The target is a DUF4283 domain-containing protein from Sesamum, and the sequence shown may be a single domain of it. The binder is a helical minibinder of 63 residues.

Target: MARRVWIAGFYVVGRVLSSKPFHPEALQSTLRMAFNPGKGMDFKMIEGDRFLLQFFHSLDRERVLARSPWAYDKNLVILAPVDYEDNPNLVDFKFL

Starting binder: MTLDELELEAVRVNVRRRPGDAGFYMEKVREFRAEAKEKSAEDYRFFSALLEILEEIEAEHAQ

Computed backbone of the complex, before any changes:
């Protein structure tokens, strides 16, 4: 069965500007609390000290982007919207 | 678009929306640009491009 969960969402790529290591689970928990997405959110660490967020409603992504800048432990967090069609390598589509 | 290009554009959009935030971005970006200077030419270029965007917006806001 083909599945399109990751490509059917509203994506954000994030980057934490930190000179010190950070724990992905602590970051994820903090972001979920701060963003409080109404329809949920998935989180995945990716290369280059970046992470990928998948929202399931456009308003959840809009709110997060509009309330920039975000900080994690006093580090700047850069968030950028990403569309699957423009960056297919960023989004895992093995479920097709 | 590359992830760097997406991030540069995202910061541009955010700071144009709230120009008063430019100083916070510039403070952090300068720190990471300085750190990158001896470690990563790619990162140095990225943070230099980002700082240029922030300076442009701040100059527009000050007028």
């Amino acid at each position: 069965m083909a599945r399109r969960v990751w490509i059917a969402g509203f994506y954000v790529v994030g980057r934490v500007l930190s000179s010190k290591p950070f724990h992905p689970e602590a970051l994820q928990s903090t972001l979920r609390m701060a963003f409080n997405p109404g329809k949920g959110m998935d989180f995945k660490m990716i290369e280059g000290d970046r992470f990928l967020l998948q929202f399931f409603h456009s308003l959840d992504r809009e709110r997060v982007l509009a309330r920039s800048p975000w900080a994690y432990d006093k580090n700047l967090v850069i968030l950028a919207p990403v569309d699957y069609e423009d960056n297919p390598n960023l989004v895992d589509f093995k479920f097709l | 678009m590359t992830l760097d290009e997406l991030e540069l554009e995202a910061v541009r959009v955010n700071v144009r929306r709230r120009p008063g935030d430019a100083g916070f971005y510039m403070e952090k970006v300068r720190e990471f640009r300085a750190e990158a200077k001896e470690k990563s030419a790619e990162d140095y270029r990225f943070f230099s491009a980002l700082l240029e965007i922030l300076e442009e917006i701040e100059a527009e806001h000050a007028q």

The target site centres on strands bearing the nonpolar V13, L17, L76 and I78 and the positively charged R15 and R50. Loops around S19 and P69 and a helix containing L90 also contribute. All structures and effects on binding described here are computed, not measured.

## Mutant 1: L3→E, N14→L

In the starting binder's first helix, L3 rests against target V13 and R50, and N14 against target S68. With both mutations, the binder likely ranks far below the start, which remains the running best. The mutant cannot be placed reliably on the target, so contacts offer no explanation.

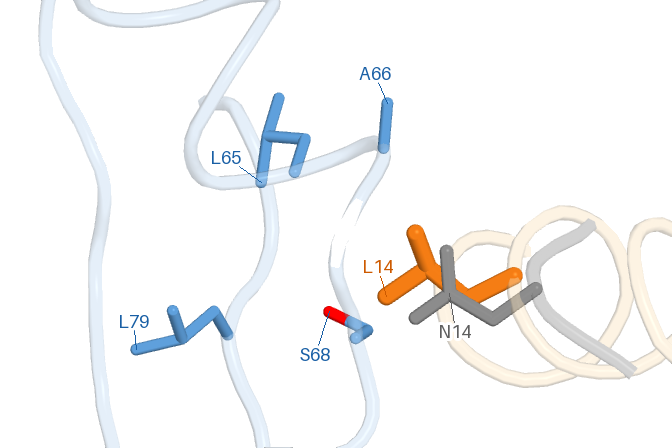
N14→L laid onto the earlier pose near target A66 and S68, with the old side chain gray, the new one orange and target residues blue. Dashes in these pictures mark polar contacts in a single prediction; the description keeps to bonds found in a majority of the models.

## Mutant 2: E7→L

Binder E7, in helix 1, touches target I78 and forms salt bridges with R15 and R50. E7→L is flagged for a possible affinity gain and joins the running best. Leucine contacts target V13, G14, R15, I78 and L79, suggesting that nonpolar packing on these strands is worth more than the salt bridges it replaces.

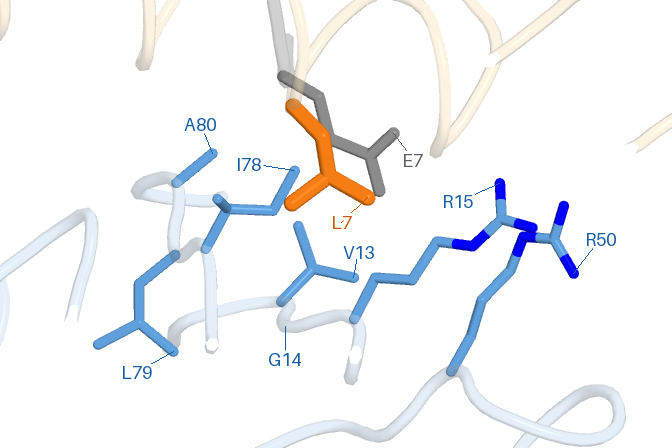
E7→L among target V13, R15, R50 and I78.

## Mutant 3: Y25→K

In helix 2, binder Y25 lies against target P69 and L76 and hydrogen-bonds to the P69 backbone. Incorporating Y25→K is predicted to reduce affinity sharply. Lysine still touches P69 but loses the hydrogen bond and L76, probably because a flexible, charged chain cannot replace a ring on this nonpolar patch.

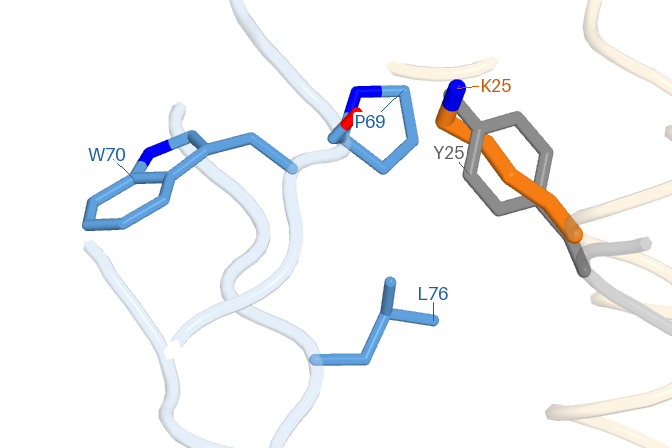
Y25→K beside target P69, W70 and L76.

## Mutant 4: Y25→F, F32→L, E42→F

Binder Y25 bonds to the target P69 backbone, F32 in helix 2 covers target L17, S18, N75 and L76, and E42 in helix 3 pairs with target R50. Predicted affinity is diminished versus the running best. F25 keeps its packing but lacks the hydrogen bond, L32 misses N75 and L76, and F42 finds no stable partner. Any of these losses could matter.

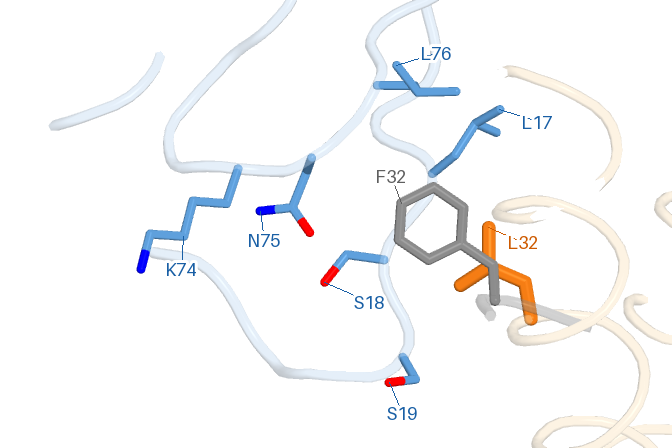
F32→L near target L17, S18, N75 and L76.

## Mutant 5: N14→Y, F32→W, E35→L

Binder N14 bonds to the target backbone at L65 and S68, F32 spans target L17, S18, N75 and L76, and E35 in helix 2 touches target S19. With these mutations, the binder likely ranks below the running best. The pose shifts: Y14 reaches target P69, I78 and L79, W32 loses N75 and L76, and L35 stays on S19. The larger rings may fit the earlier pose poorly.

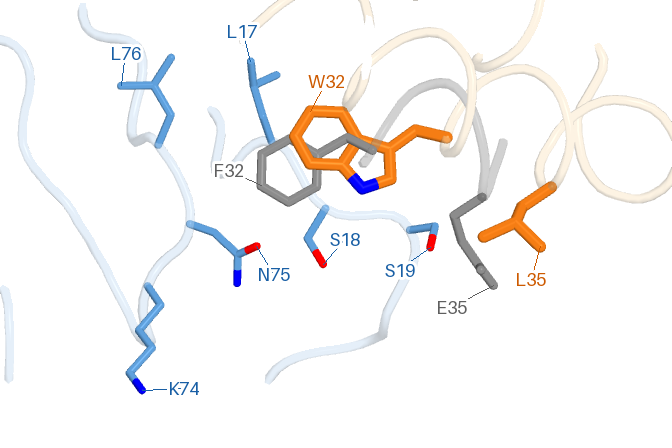
F32→W and E35→L near target L17, S18 and S19.

## Mutant 6: L7→Q, F32→I

Binder L7 sits among target V13, G14, R15, I78 and L79, while F32 reaches from target L17 to L76. The pair is flagged for a possible affinity loss. Q7 hydrogen-bonds to target R50 and the V13 and I78 backbones but packs less widely, and I32 keeps only L17 and S18. The new bonds apparently do not repay the lost packing.

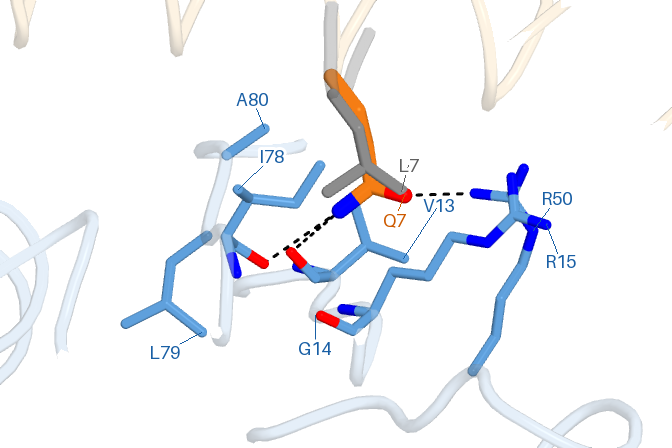
L7→Q among target V13, R50 and I78.

## Mutant 7: A10→Q, E42→Y, F46→D

Binder A10 in helix 1 touches target A80. In helix 3, E42 pairs with target R50 and F46 leans on target R15 and I78. Incorporating these mutations is expected to reduce affinity greatly. No dependable binding pose emerges. Crowding at position 10 and removal of the F46 ring are plausible causes, though neither is tested alone.

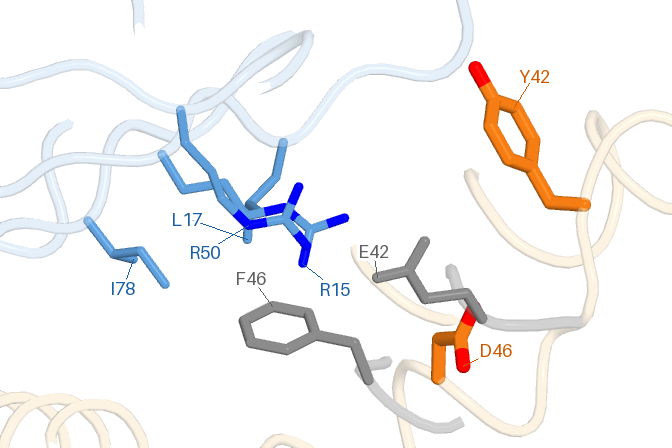
F46→D and E42→Y laid onto the earlier pose near target R15, L17, R50 and I78.

## Mutant 8: E35→A, E42→D

Binder E35 touches target S19, and E42 forms a salt bridge with target R50. Predicted affinity is improved, and both mutations enter the running best. A35 still meets S19, D42 has no lasting contact, and binder D43 now lies near the like-charged target D49. These contacts do not explain the gain.

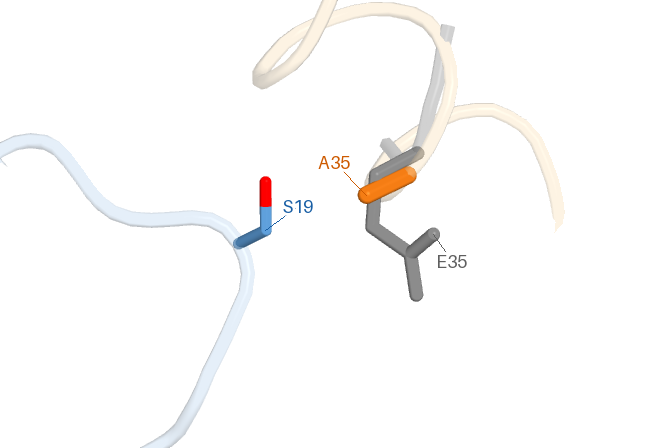
E35→A beside target S19.

## Mutant 9: D4→Q, V11→W

In helix 1, binder D4 pairs with target R15 and R50, and V11 contacts target P69 and I78. With both mutations, the binder likely ranks below the running best. Q4 only grazes the arginines, while W11 has the same partners as valine. The missing negative charge is a plausible cause, although tryptophan's bulk may contribute.

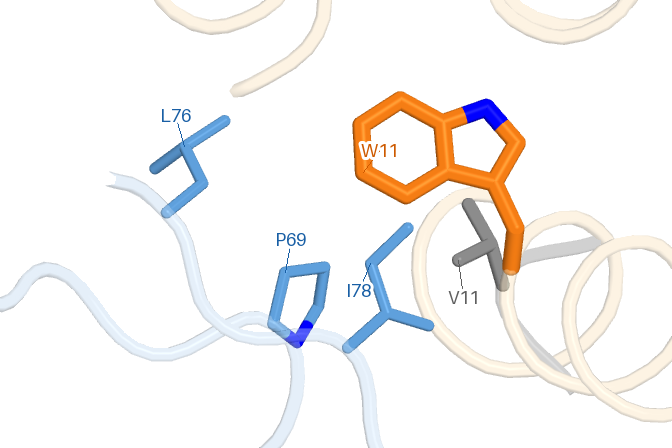
V11→W near target P69, L76 and I78.

## Mutant 10: L3→Y, D4→E

Binder L3 nestles against target V13, I46 and L90, and D4 bridges target R15 and R50. The pair is flagged as possibly neutral for affinity and is not kept. Y3 adds packing and hydrogen bonds to the target G14 and F51 backbones, while E4 pairs only with R50. Gains and losses may cancel.

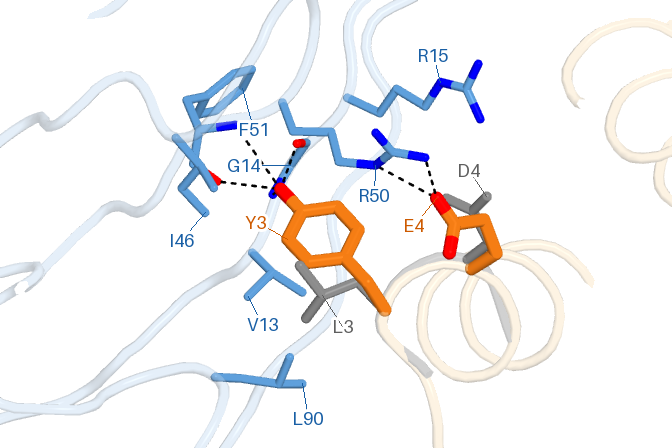
L3→Y and D4→E near target V13, R15, R50 and L90.

## Mutant 11: V15→M

Binder V15, in helix 1, rests on target P69. Incorporating V15→M is predicted to reduce affinity sharply. Methionine still touches P69, but contacts change elsewhere, with binder F24 losing target A71 and binder L3 losing target I46. The longer side chain may disturb how the helices sit.

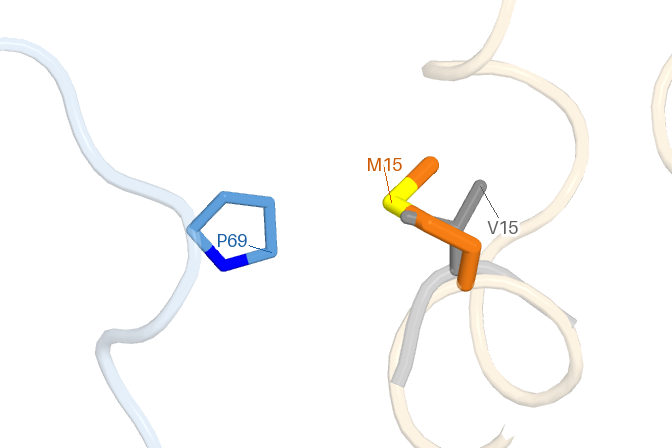
V15→M beside target P69.

## Mutant 12: L3→R, K28→L, D43→N

Binder L3 contacts target V13, I46 and L90, and K28 in helix 2 touches target L76. D43 in helix 3 pairs with target R15 but lies near target D49. Predicted affinity is improved, and this mutant becomes the running best.

R3 keeps leucine's partners and bonds to the L90 backbone, L28 meets target K74, and N43 hydrogen-bonds to R15. Binder D42 now bridges target R15 and R50. Relieving the repulsion from D49 may help, but no single mutation can be credited.

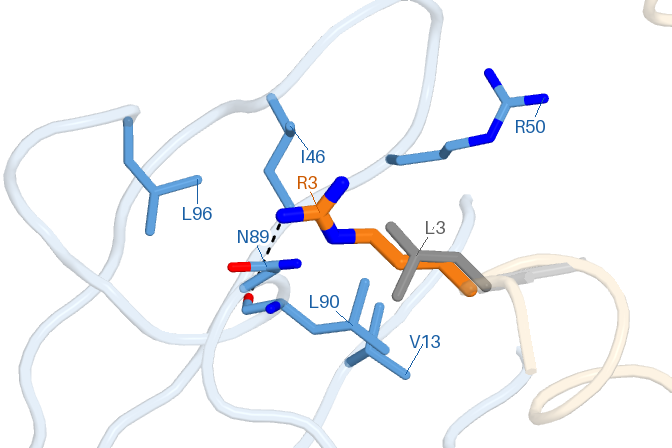
L3→R near target V13, I46 and L90.

## Mutant 13: L28→Q, F32→S

Binder L28 touches target K74, and F32 covers target L17 to S19 and K74 to L76. With both mutations, the binder likely ranks far below the running best. Q28 hydrogen-bonds to target N75 and the L17 backbone, and S32 to the S19 backbone. These polar contacts seem a poor substitute for the ring's broad coverage.

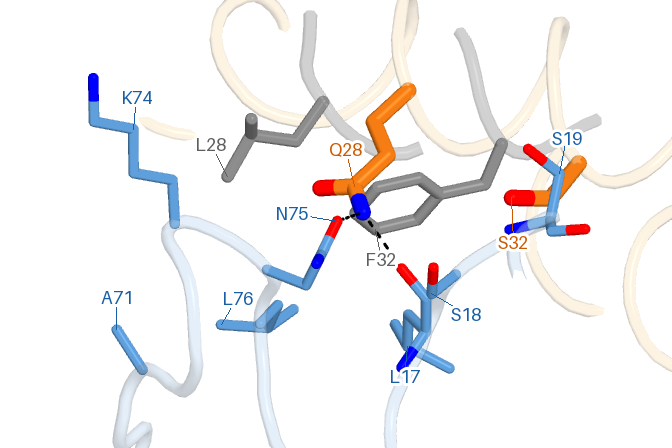
F32→S and L28→Q near target L17, S19, K74 and N75.

## Mutant 14: L6→Y, N14→H, A35→Q

Binder L6, in helix 1, only brushes target A80 to V82 and L90. N14 bonds to the target S68 backbone, and A35 touches target S19. The set is flagged for a possible large affinity loss. Its pose is too uncertain to reveal the cause.

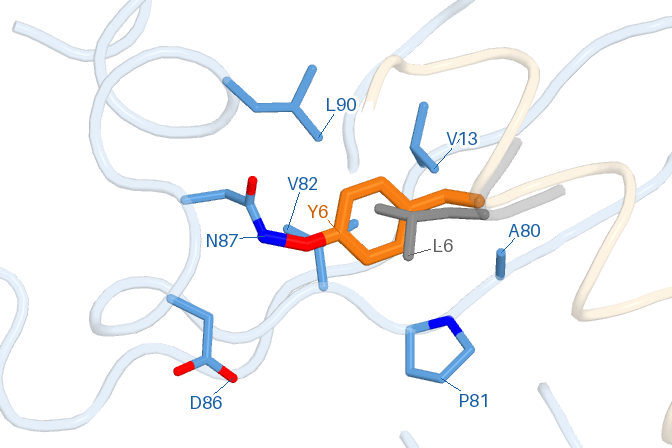
L6→Y near target A80, P81, V82 and L90.

## Mutant 15: R3→L, F47→A

Binder R3 contacts target V13, I46 and L90, while F47 in helix 3 touches target L17. Incorporating both mutations is expected to leave affinity about the same, and the running best stands. L3 keeps V13 and L90 without the backbone bond, and A47 loses L17. Neither the arginine nor this ring appears essential.

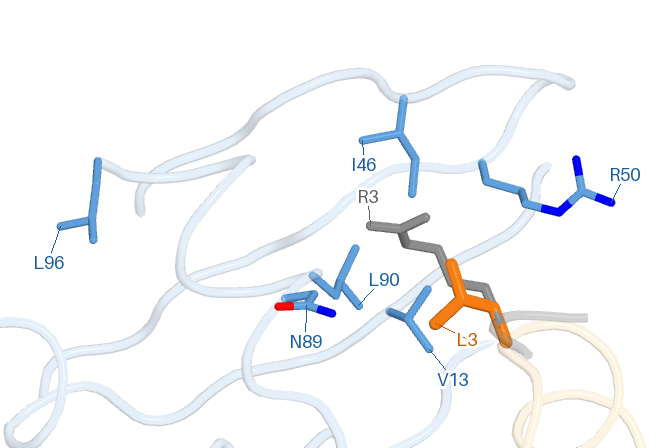
R3→L near target V13, I46 and L90.

## Mutant 16: R3→V, V15→F

Binder R3 lies against target V13, I46 and L90, and V15 against target P69. Predicted affinity is greatly diminished versus the running best. V3 loses I46 and the bond to L90. F15 stays on P69, but binder Y25 loses its hydrogen bond there and F24 leaves target A71. As with methionine, bulk at position 15 is suspect, though V3 may contribute.

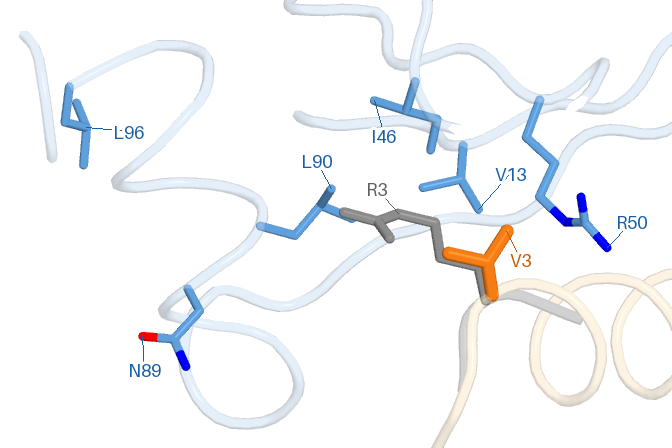
R3→V near target V13, I46, R50 and L90.

## Mutant 17: M1→S, A35→L

The binder's terminal M1 skims target N87 and L90, and A35 touches target S19. With both mutations, the binder likely ranks far below the running best. It adopts a different pose, with L35 on target A80 and V82 and S1 lacking a stable partner. Leucine may favor a competing arrangement, but its effect is not isolated.

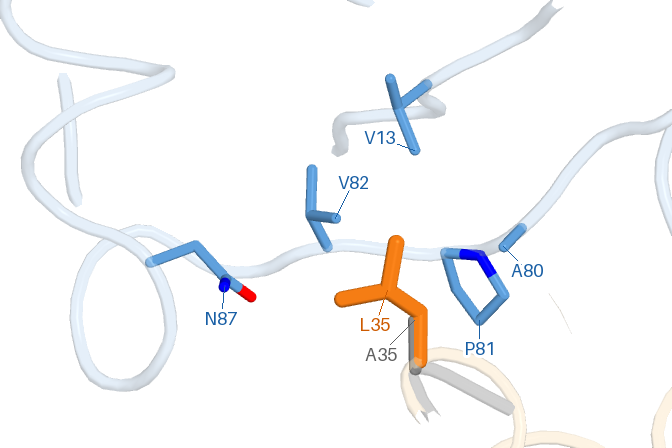
A35→L near target A80 and V82, with the old binder laid onto the new pose.

## Mutant 18: L7→F, L28→I, N43→D

Binder L7 sits on the target strands around V13 and I78, L28 touches target K74, and N43 bonds to target R15. The set is flagged for a possible large affinity loss. F7 trades target L79 for A80, I28 loses contact, and D43 pairs with R15 but again neighbors target D49. Binder R3 also loses target V13 and I46. Crowding and charge repulsion may both contribute.

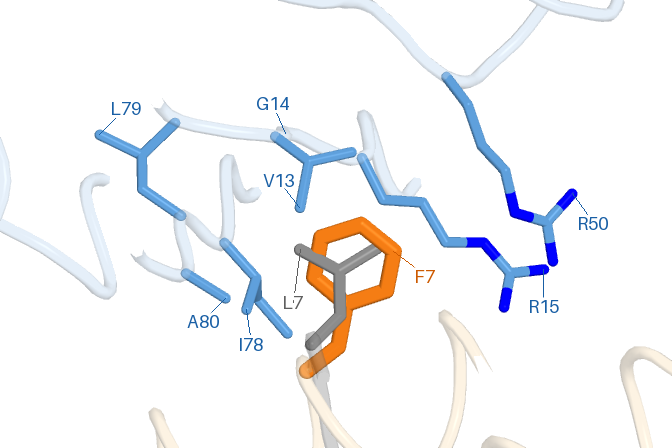
L7→F among target V13, I78, L79 and A80.

## The best design and what the target wants

Mutant 12 is the overall best, carrying L3→R, E7→L, K28→L, E35→A, E42→D and D43→N. It is predicted to bind far better than the start, with a confidently modelled interface.

Final binder: MTRDELLLEAVRVNVRRRPGDAGFYMELVREFRAAAKEKSADNYRFFSALLEILEEIEAEHAQ

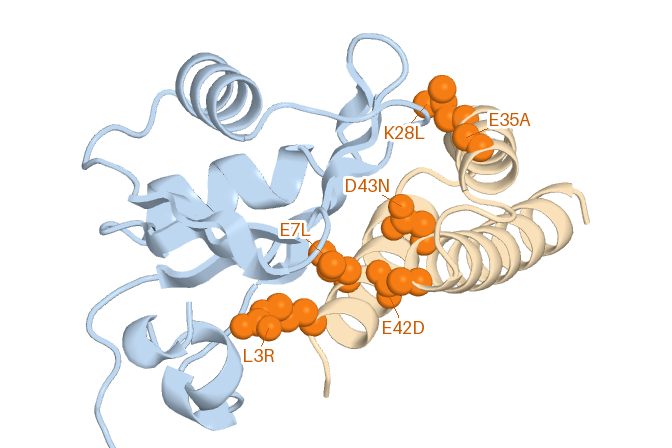
The final complex, with the target pale blue, the binder pale orange and side chains that differ from the start as orange spheres.

The predictions favor a closely fitting nonpolar core. Single mutations support leucine at binder position 7 against target V13 and I78, compact valine at 15 on target P69, and tyrosine at 25 across target P69 and L76. Combined mutations suggest keeping phenylalanine at 32 between target L17 and L76, and asparagine at 14 for its bond to the target S68 backbone.

Around this core, the favored design places aspartates at binder positions 4 and 42 against target R15 and R50, neutral asparagine at 43 near target D49, leucine at 28 and small alanine at 35. Binder positions 3 and 47 appear more tolerant. The predictions argue against extra bulk at binder position 15, a negative charge beside target D49, and trading the packing at binder positions 7, 25 or 32 for charged or small polar side chains.